The target was the pyocin immunity protein from Photorhabdus.

Target sequence: MMTDIVAIINSLGQTADILVENQLISAGKFEHIFNSDEEFHCQPELGLMLVFDEFTKKLISVCITLTSYLPEIEVYKGNMPSPFQPVMDKAAVRAILGQPSEVNEATEVPVIGMVGGWDVYIDCLKDLYPAINIVFGYTIHQRVSDLTFTKSG

Starting minibinder sequence: MAASFRYRVYRRQIKRFLEKQKKKRKTKETIKFLENKIEDLKEQSSELARELLEDVEEVLEEAREER

Predicted starting complex, target first:
């Protein structure tokens, strides 16, 4: 098994060193996408981005890309965390999870163009992902473009 | 900061896209491409556009140094 996506999601709030000790990610695969010192990153698989806080070294988000807005940005092809599927639209997400905690309308994003907004679900799957929030990004055609798992505050 | 969190998702994708354009294009084409993006971003007033402008300018400087 290459990547245990559920175990990684449930490691939110743990440090990069602990994820390496638990063999969830490989040592030496860290990078800084930005020059600022706010975060650093690991991509265990194409389309899977782990974001760590630079100061605390804790995993602060797990980002899965399902549809690319931009050419050459890789899409995740690994096992999806239950109950989500690699092809979903907004209606399917809301059928699974109910009404979002926050709804964000379609908007223009520089370079990308129009995106279809995003839904925020706070602590919405307590059995599978306790104390974890999930954000669904949408295309203008209401297809899920990405999911982000974060620790509930 | 909740909107800032979501905007970082887009910003990461955009920065990676810009780096890939730099690698696949000849230096002169890369510089022209990036200069056009800078002009587009300067006409926008959002905080995300300002952050992206910094990202694009960094990539442009690197491209000019690789002439």
């Amino acid at each position: 098994m290459m990547t245990d996506i559920v175990a990684i999601i449930n490691s939110l709030g743990q440090t990069a060193d602990i994820l390496v000790e638990n063999q969830l990610i490989s040592a030496g695969k860290f990078e800084h996408i930005f020059n600022s010192d706010e975060e650093f990153h690991c991509q265990p698989e194409l389309g899977l981005m782990l974001v760590f806080d630079e100061f605390t070294k804790k995993l602060i988000s797990v980002c899965i890309t399902l549809t690319s807005y931009l050419p050459e940005i890789e899409v995740y092809k690994g096992n999806m965390p239950s109950p989500f599927q690699p092809v979903m639209d907004k209606a399917a997400v809301r059928a699974i999870l109910g009404q979002p905690s926050e709804v964000n309308e379609a908007t223009e994003v520089p370079v990308i163009g129009m995106v279809g907004g995003w839904d925020v679900y706070i602590d919405c799957l307590k059995d599978l992902y306790p104390a974890i929030n999930i954000v669904f990004g949408y295309t203008i055609h209401q297809r899920v473009s990405d999911l982000t798992f974060t620790k509930s505050g | 900061m909740a909107a800032s969190f979501r905007y970082r998702v887009y910003r990461r994708q955009i920065k990676r896209f810009l780096e890939k354009q730099k690698k696949k294009r000849k230096t002169k084409e890369t510089i022209k491409f990036l200069e056009n993006k800078i002009e587009d971003l300067k006409e926008q007033s959002s905080e995300l556009a300002r952050e992206l402008l910094e990202d694009v300018e960094e990539v442009l400087e690197e491209a000019r140094e690789e002439r």

All structures and changes in binding described here were computational predictions, and none was checked by experiment.

The substitution F17→Y, in the binder's first helix, was predicted to boost binding. Tyrosine kept the packing that phenylalanine had made against target L70, P71, I73 and V111. Its added hydroxyl found no hydrogen-bond partner on the target, so the contacts did not clearly explain the gain. This design became the reference, against which the next was compared.

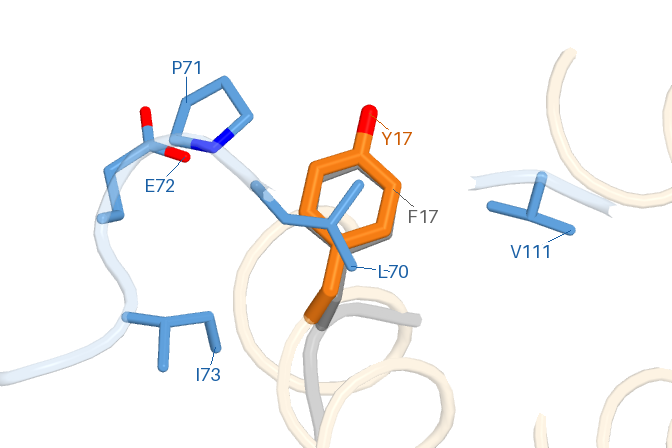
F17→Y beside target L70, P71, I73 and V111, with the old side chain gray, the new one orange and target residues blue. The close-ups each come from a single predicted structure, whose polar contacts are dashed; some don't hold up in repeat predictions, and the text doesn't count them.

Combining Y17→H with L52→T was predicted to be tolerated, with no net change. The smaller, more polar histidine gave up target I73 and V111 but hydrogen-bonded to E72, perhaps an even trade. In the third helix, threonine still touched target P110, as leucine had. The reference was unchanged.

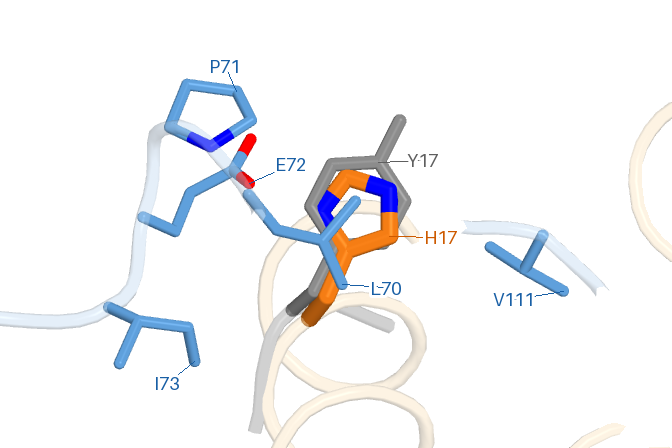
Y17→H with target L70, P71, E72, I73 and V111.

The calculation neither favored nor disfavored R8→L with R16→Q, and the pair was not kept. The arginines had formed salt bridges with target E39 and E31, respectively. Leucine instead packed against target F34, and glutamine hydrogen-bonded to Q43; these new contacts may have offset the lost charge pairs.

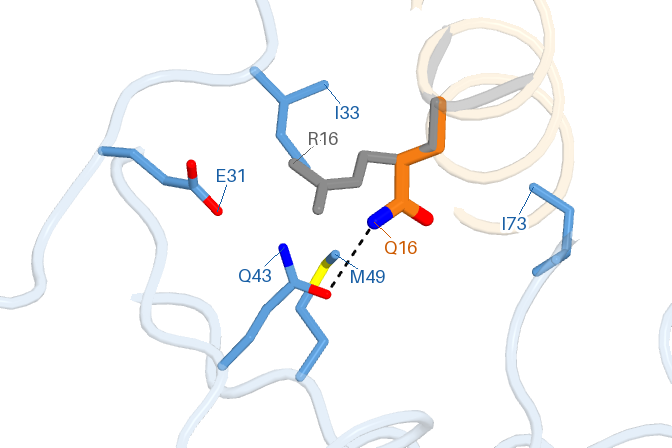
R16→Q among target E31, I33, Q43 and M49.

L48→N, in the third helix, was predicted to diminish binding. Leucine had rested against target P110, whereas asparagine made no lasting contact. A proline ring offers a nonpolar surface, probably a poor match for a short polar amide. L48 stayed.

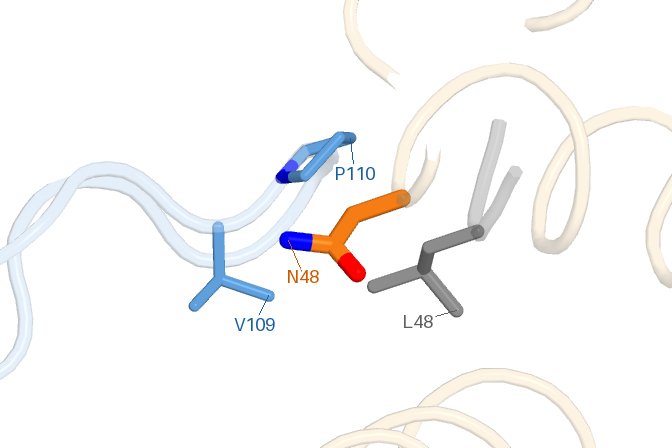
L48→N near target V109 and P110.

A design carrying R11→E and R12→V was less likely to bind, by the model, and was dropped. Position 11 touched target F34 either way. R12 had lain against target F34 and V51 while forming a salt bridge with E39, but valine reached only M49. Losing that mix of packing and charge was a plausible cause, though the two substitutions were not separated.

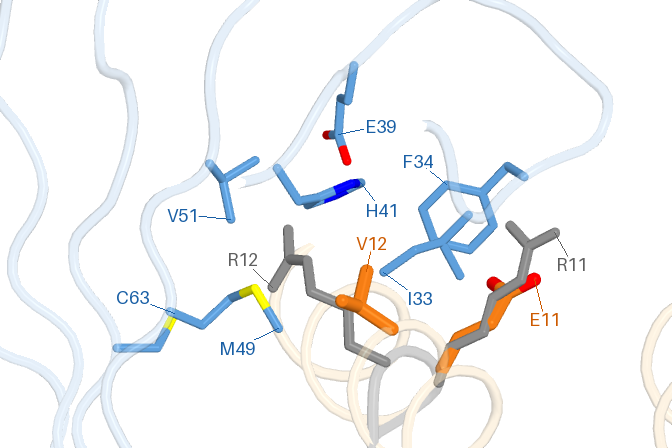
R11→E and R12→V with target F34, E39, M49 and V51.

K20→E was predicted to destabilize the complex. Lysine had packed against target E72 and I73 and formed a salt bridge with E74; glutamate retained only the contact with E72. Placing a negative charge beside this acidic loop probably replaced attraction with repulsion. The reference kept its lysine.

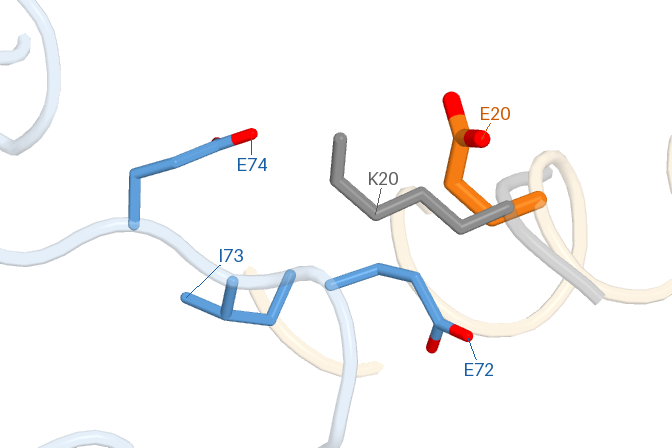
K20→E beside target E72, I73 and E74.

Together, Y7→E and T30→A were predicted to be advantageous. Y7 had only grazed target W118, and neither new side chain held a steady contact. Elsewhere, binder Q13 gained a hydrogen bond to target T65, but the source of the benefit remained unclear. Both substitutions entered the reference.

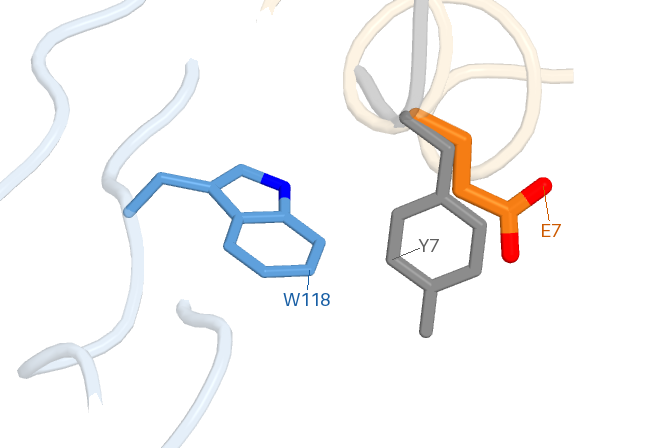
Y7→E near target W118.

R6→Q with R67→L was favored by the calculation. Glutamine exchanged arginine's salt bridge to target D146 for a hydrogen bond, stayed against W118 and also touched G137. Nearby, binder E7 and Y10 gained packing on target W118, and binder V9 on D146, suggesting that the shorter side chain let the helix settle closer. Position 67 made no steady contact, but its contribution could not be excluded. Both were carried forward.

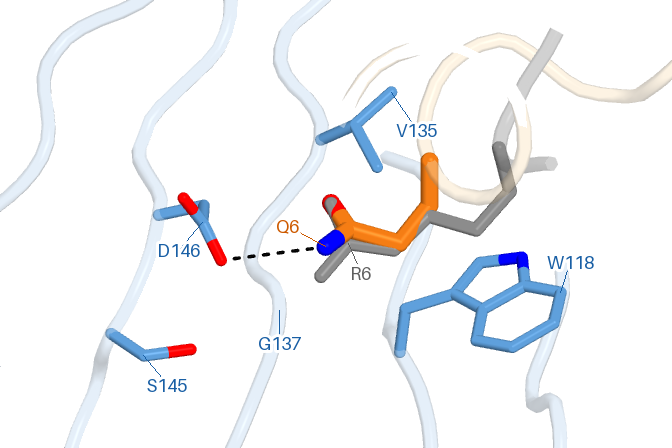
R6→Q with target W118, G137 and D146.

The pair F5→L and Y10→V was predicted to be damaging and was set aside. Leucine kept phenylalanine's contact with target T150 and added V135 and T148. Y10, however, had spanned target Y69, V109, I112, V115 and W118, while valine merely brushed V109 and I112. Leaving this broad hydrophobic patch underfilled seemed the likelier cause.

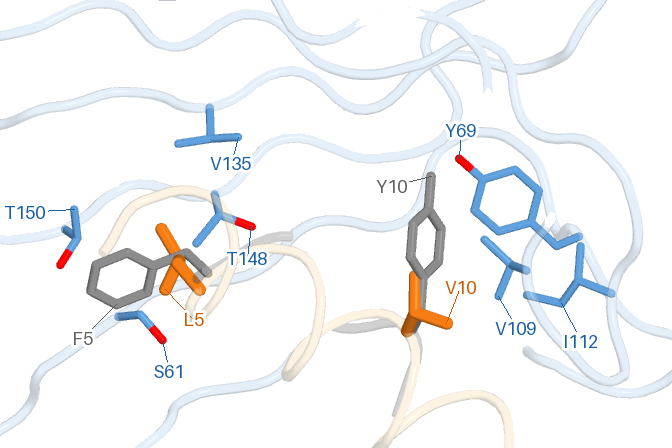
F5→L and Y10→V with target Y69, V109, I112, V135, T148 and T150.

I14→W with Y17→I was predicted to diminish binding sharply. I14 had fitted against target V111 and I112, but the bulkier tryptophan touched only V111. At position 17, isoleucine contacted target L70 and I73 and lost P71 and V111. Too much bulk at one site, the loss of a flat ring at the other, or both may have spoiled the fit. Neither was adopted.

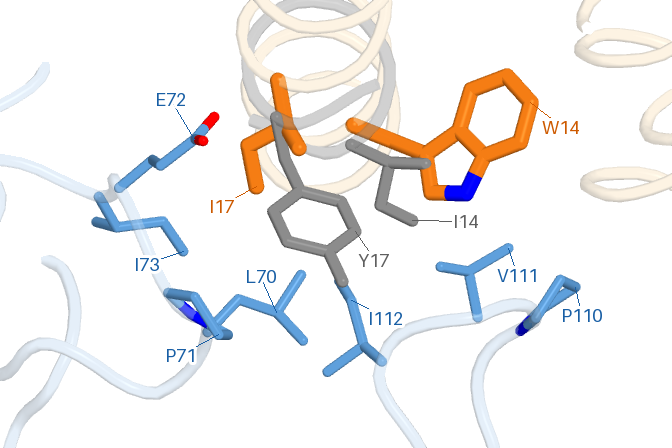
I14→W and Y17→I among target L70, P71, I73, V111 and I112.

The calculation disfavored R8→E with Q13→R, so the reference stood. R13 kept glutamine's hydrogen bond to target T65 and added one to Y69 and a salt bridge with D146, although it lost I73. Meanwhile, position 8 went from pairing with target E39 to placing a like charge beside it, and binder R11 and R12 came away from target F34. Repulsion, or the strain of accommodating the longer R13, may have outweighed the new bonds.

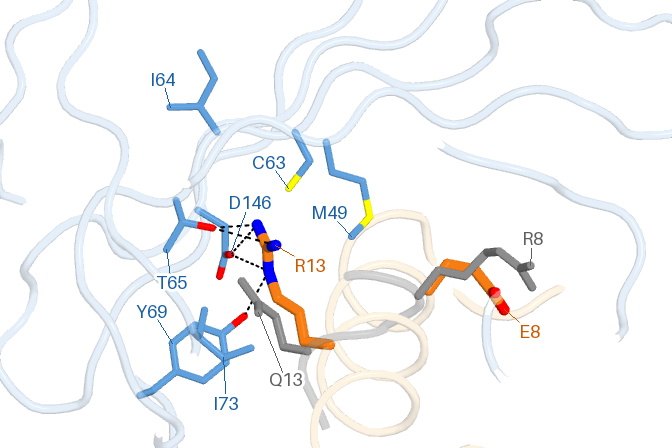
Q13→R, from the design also carrying R8→E, with target T65, Y69, I73 and D146.

With A3→L and K26→E, the binder was more likely to bind, by the model. Both positions lay in loops and had no persistent contact with the target before or after, so the interface offered no explanation. This design became the reference.

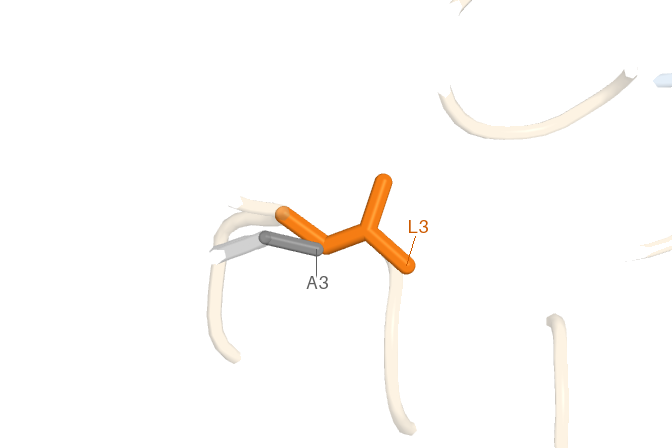
A3→L, with no target residue close enough to be drawn.

F5→V was predicted to leave binding about the same. Phenylalanine had touched target S61 and T150, while valine sat against V135, T148 and T150. This strand surface apparently accepted a smaller hydrophobic side chain as readily as a ring. F5 was retained.

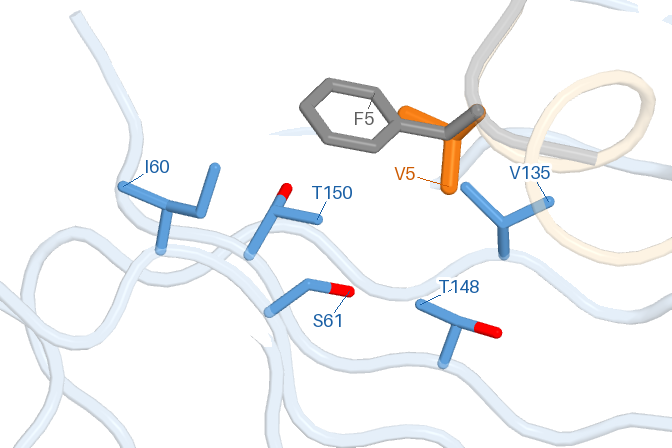
F5→V against target S61, V135, T148 and T150.

L18→F with K42→E was neutral in the calculation and was not carried forward. Phenylalanine reached target V111, which leucine had not, but binder L41 lost its contact with target P110, possibly cancelling any gain. Position 42 stayed clear of the target.

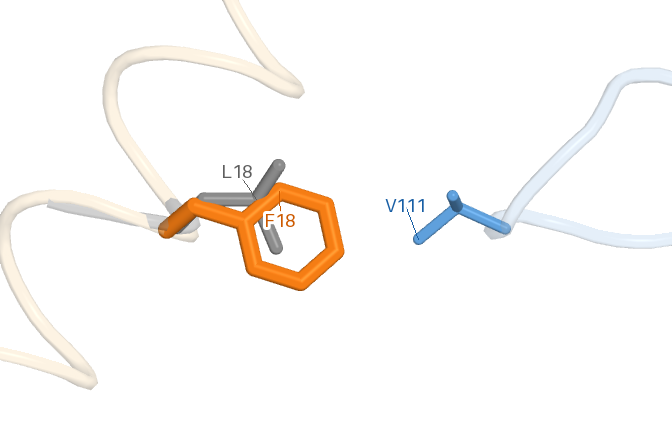
L18→F beside target V111.

K32→E and V56→A together were predicted to be tolerated, without benefit. These positions, in the second and third helices, did not engage the target in either form, consistent with the lack of effect. The reference remained in place.

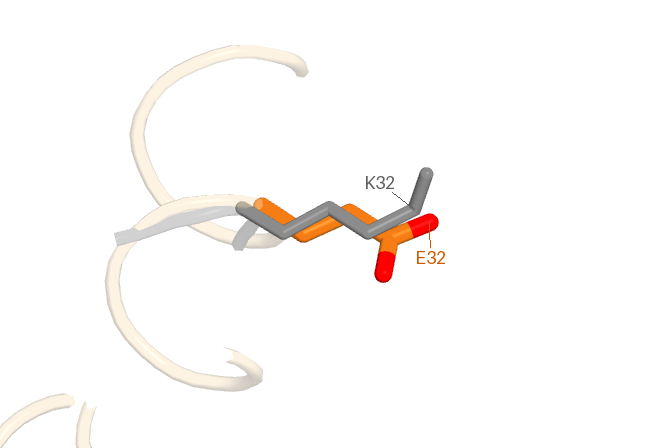
K32→E, with no target residue near enough to be shown.

Introducing L52→R and E58→H was predicted to destabilize the complex severely. L52 had packed on target P110 and E58 on N35, and neither replacement held a contact. Binder L41 and Q44 also lost P110, and binder K15 lost its hydrogen bond to the backbone of target I33. A long, charged arginine may have disrupted the cluster around the proline, though histidine could have shared the blame. Both were discarded.

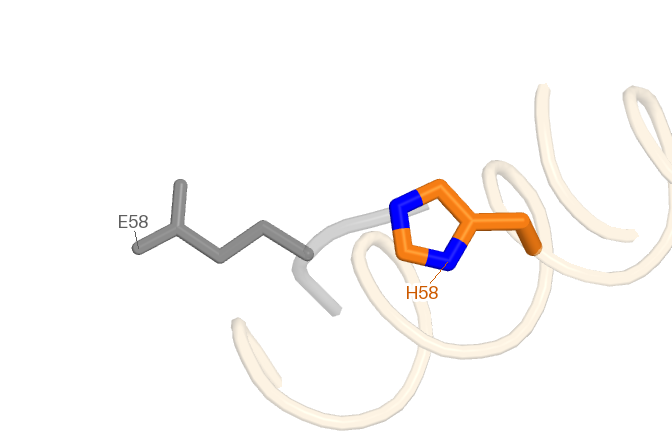
E58→H, with the old binder laid onto the new pose and no target residue close enough to be drawn.

K37→H, in the second helix, was predicted to make little difference to binding. Histidine touched target V111 where lysine had made no steady contact, but this extra packing apparently added little. K37 stayed.

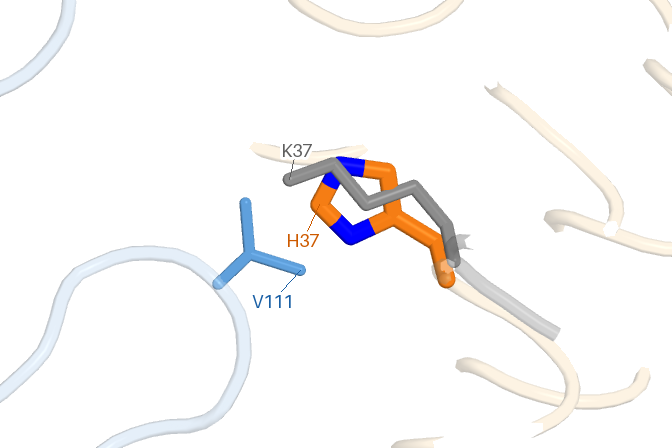
K37→H beside target V111.

The model rated R8→K with K32→E about as likely to bind as the reference, and the pair was not adopted. In this reference R8 no longer held a steady contact with the target, and lysine preserved its charge without making one. Position 32 again lay away from the interface.

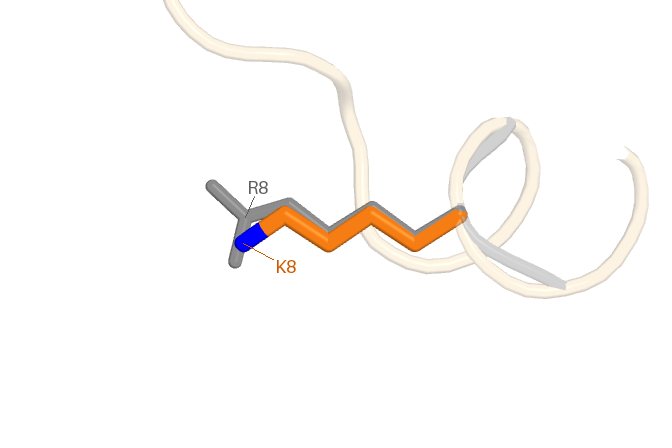
R8→K, with no target residue within drawing distance.

R12→Y with K15→Q was predicted to diminish binding and was not kept. Tyrosine packed against target I33, H41 and M49, but gave up arginine's contacts with F34 and V51 and its salt bridge with E39. Glutamine preserved lysine's packing on target I33 and F34 but not its hydrogen bond to the I33 backbone. Either loss could have mattered.

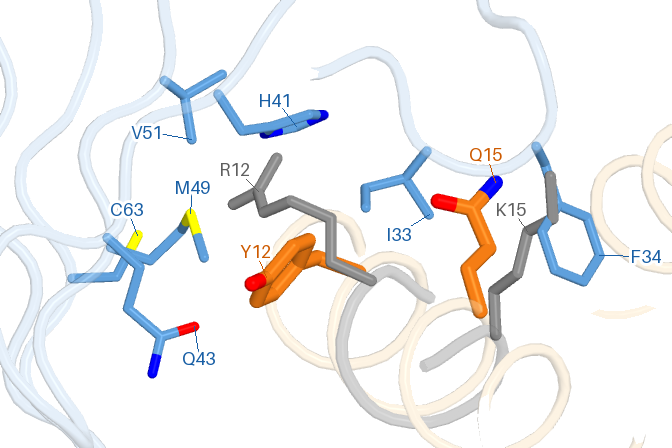
R12→Y and K15→Q with target I33, F34, H41, M49 and V51.

The best design overall carried A3→L, R6→Q, Y7→E, F17→Y, K26→E, T30→A and R67→L. It was predicted to bind far better than the starting design, with a confidently modelled interface.

Final sequence: MALSFQERVYRRQIKRYLEKQKKKRETKEAIKFLENKIEDLKEQSSELARELLEDVEEVLEEAREEL

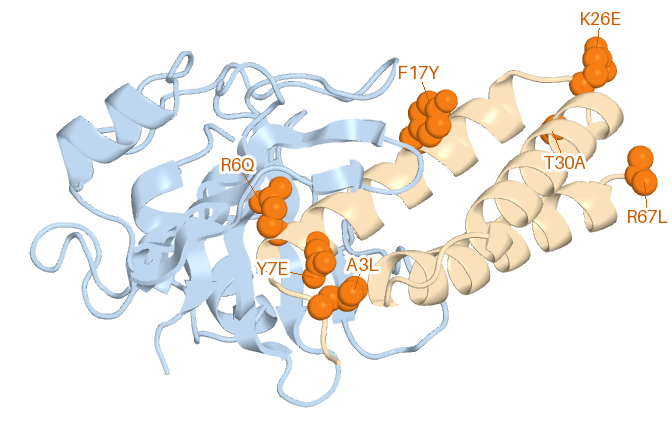
The whole final complex, with the target pale blue, the binder pale orange and the side chains that differed from the start as orange spheres.

The predictions favored a binder whose first helix carried most of the interface. Its hydrophobic center called for a large aromatic residue at position 10, covering the target patch from Y69 to W118, and a compact aliphatic one at position 14, against target V111 and I112. Position 17 suited a ring against target L70 and P71, with tyrosine preferred to phenylalanine. From the third helix, leucines at 48 and 52 covered target P110, although threonine at 52 was tolerated in one combination.

Around this center, the calculations favored R12 pairing with target E39, K15 bonding to the backbone of target I33, and K20 pairing with target E74. The best design also used neutral glutamines at 6 and 13 to hydrogen-bond with target D146 and T65, while position 5 accepted either phenylalanine or valine.

The predictions argued against acidic side chains facing target E39 or the E72–E74 loop, and against asparagine or arginine beside target P110. They also disfavored designs that shrank Y10, enlarged I14 or replaced R12. Those warnings, apart from L48→N and K20→E, came from paired substitutions and were less certain for any one residue.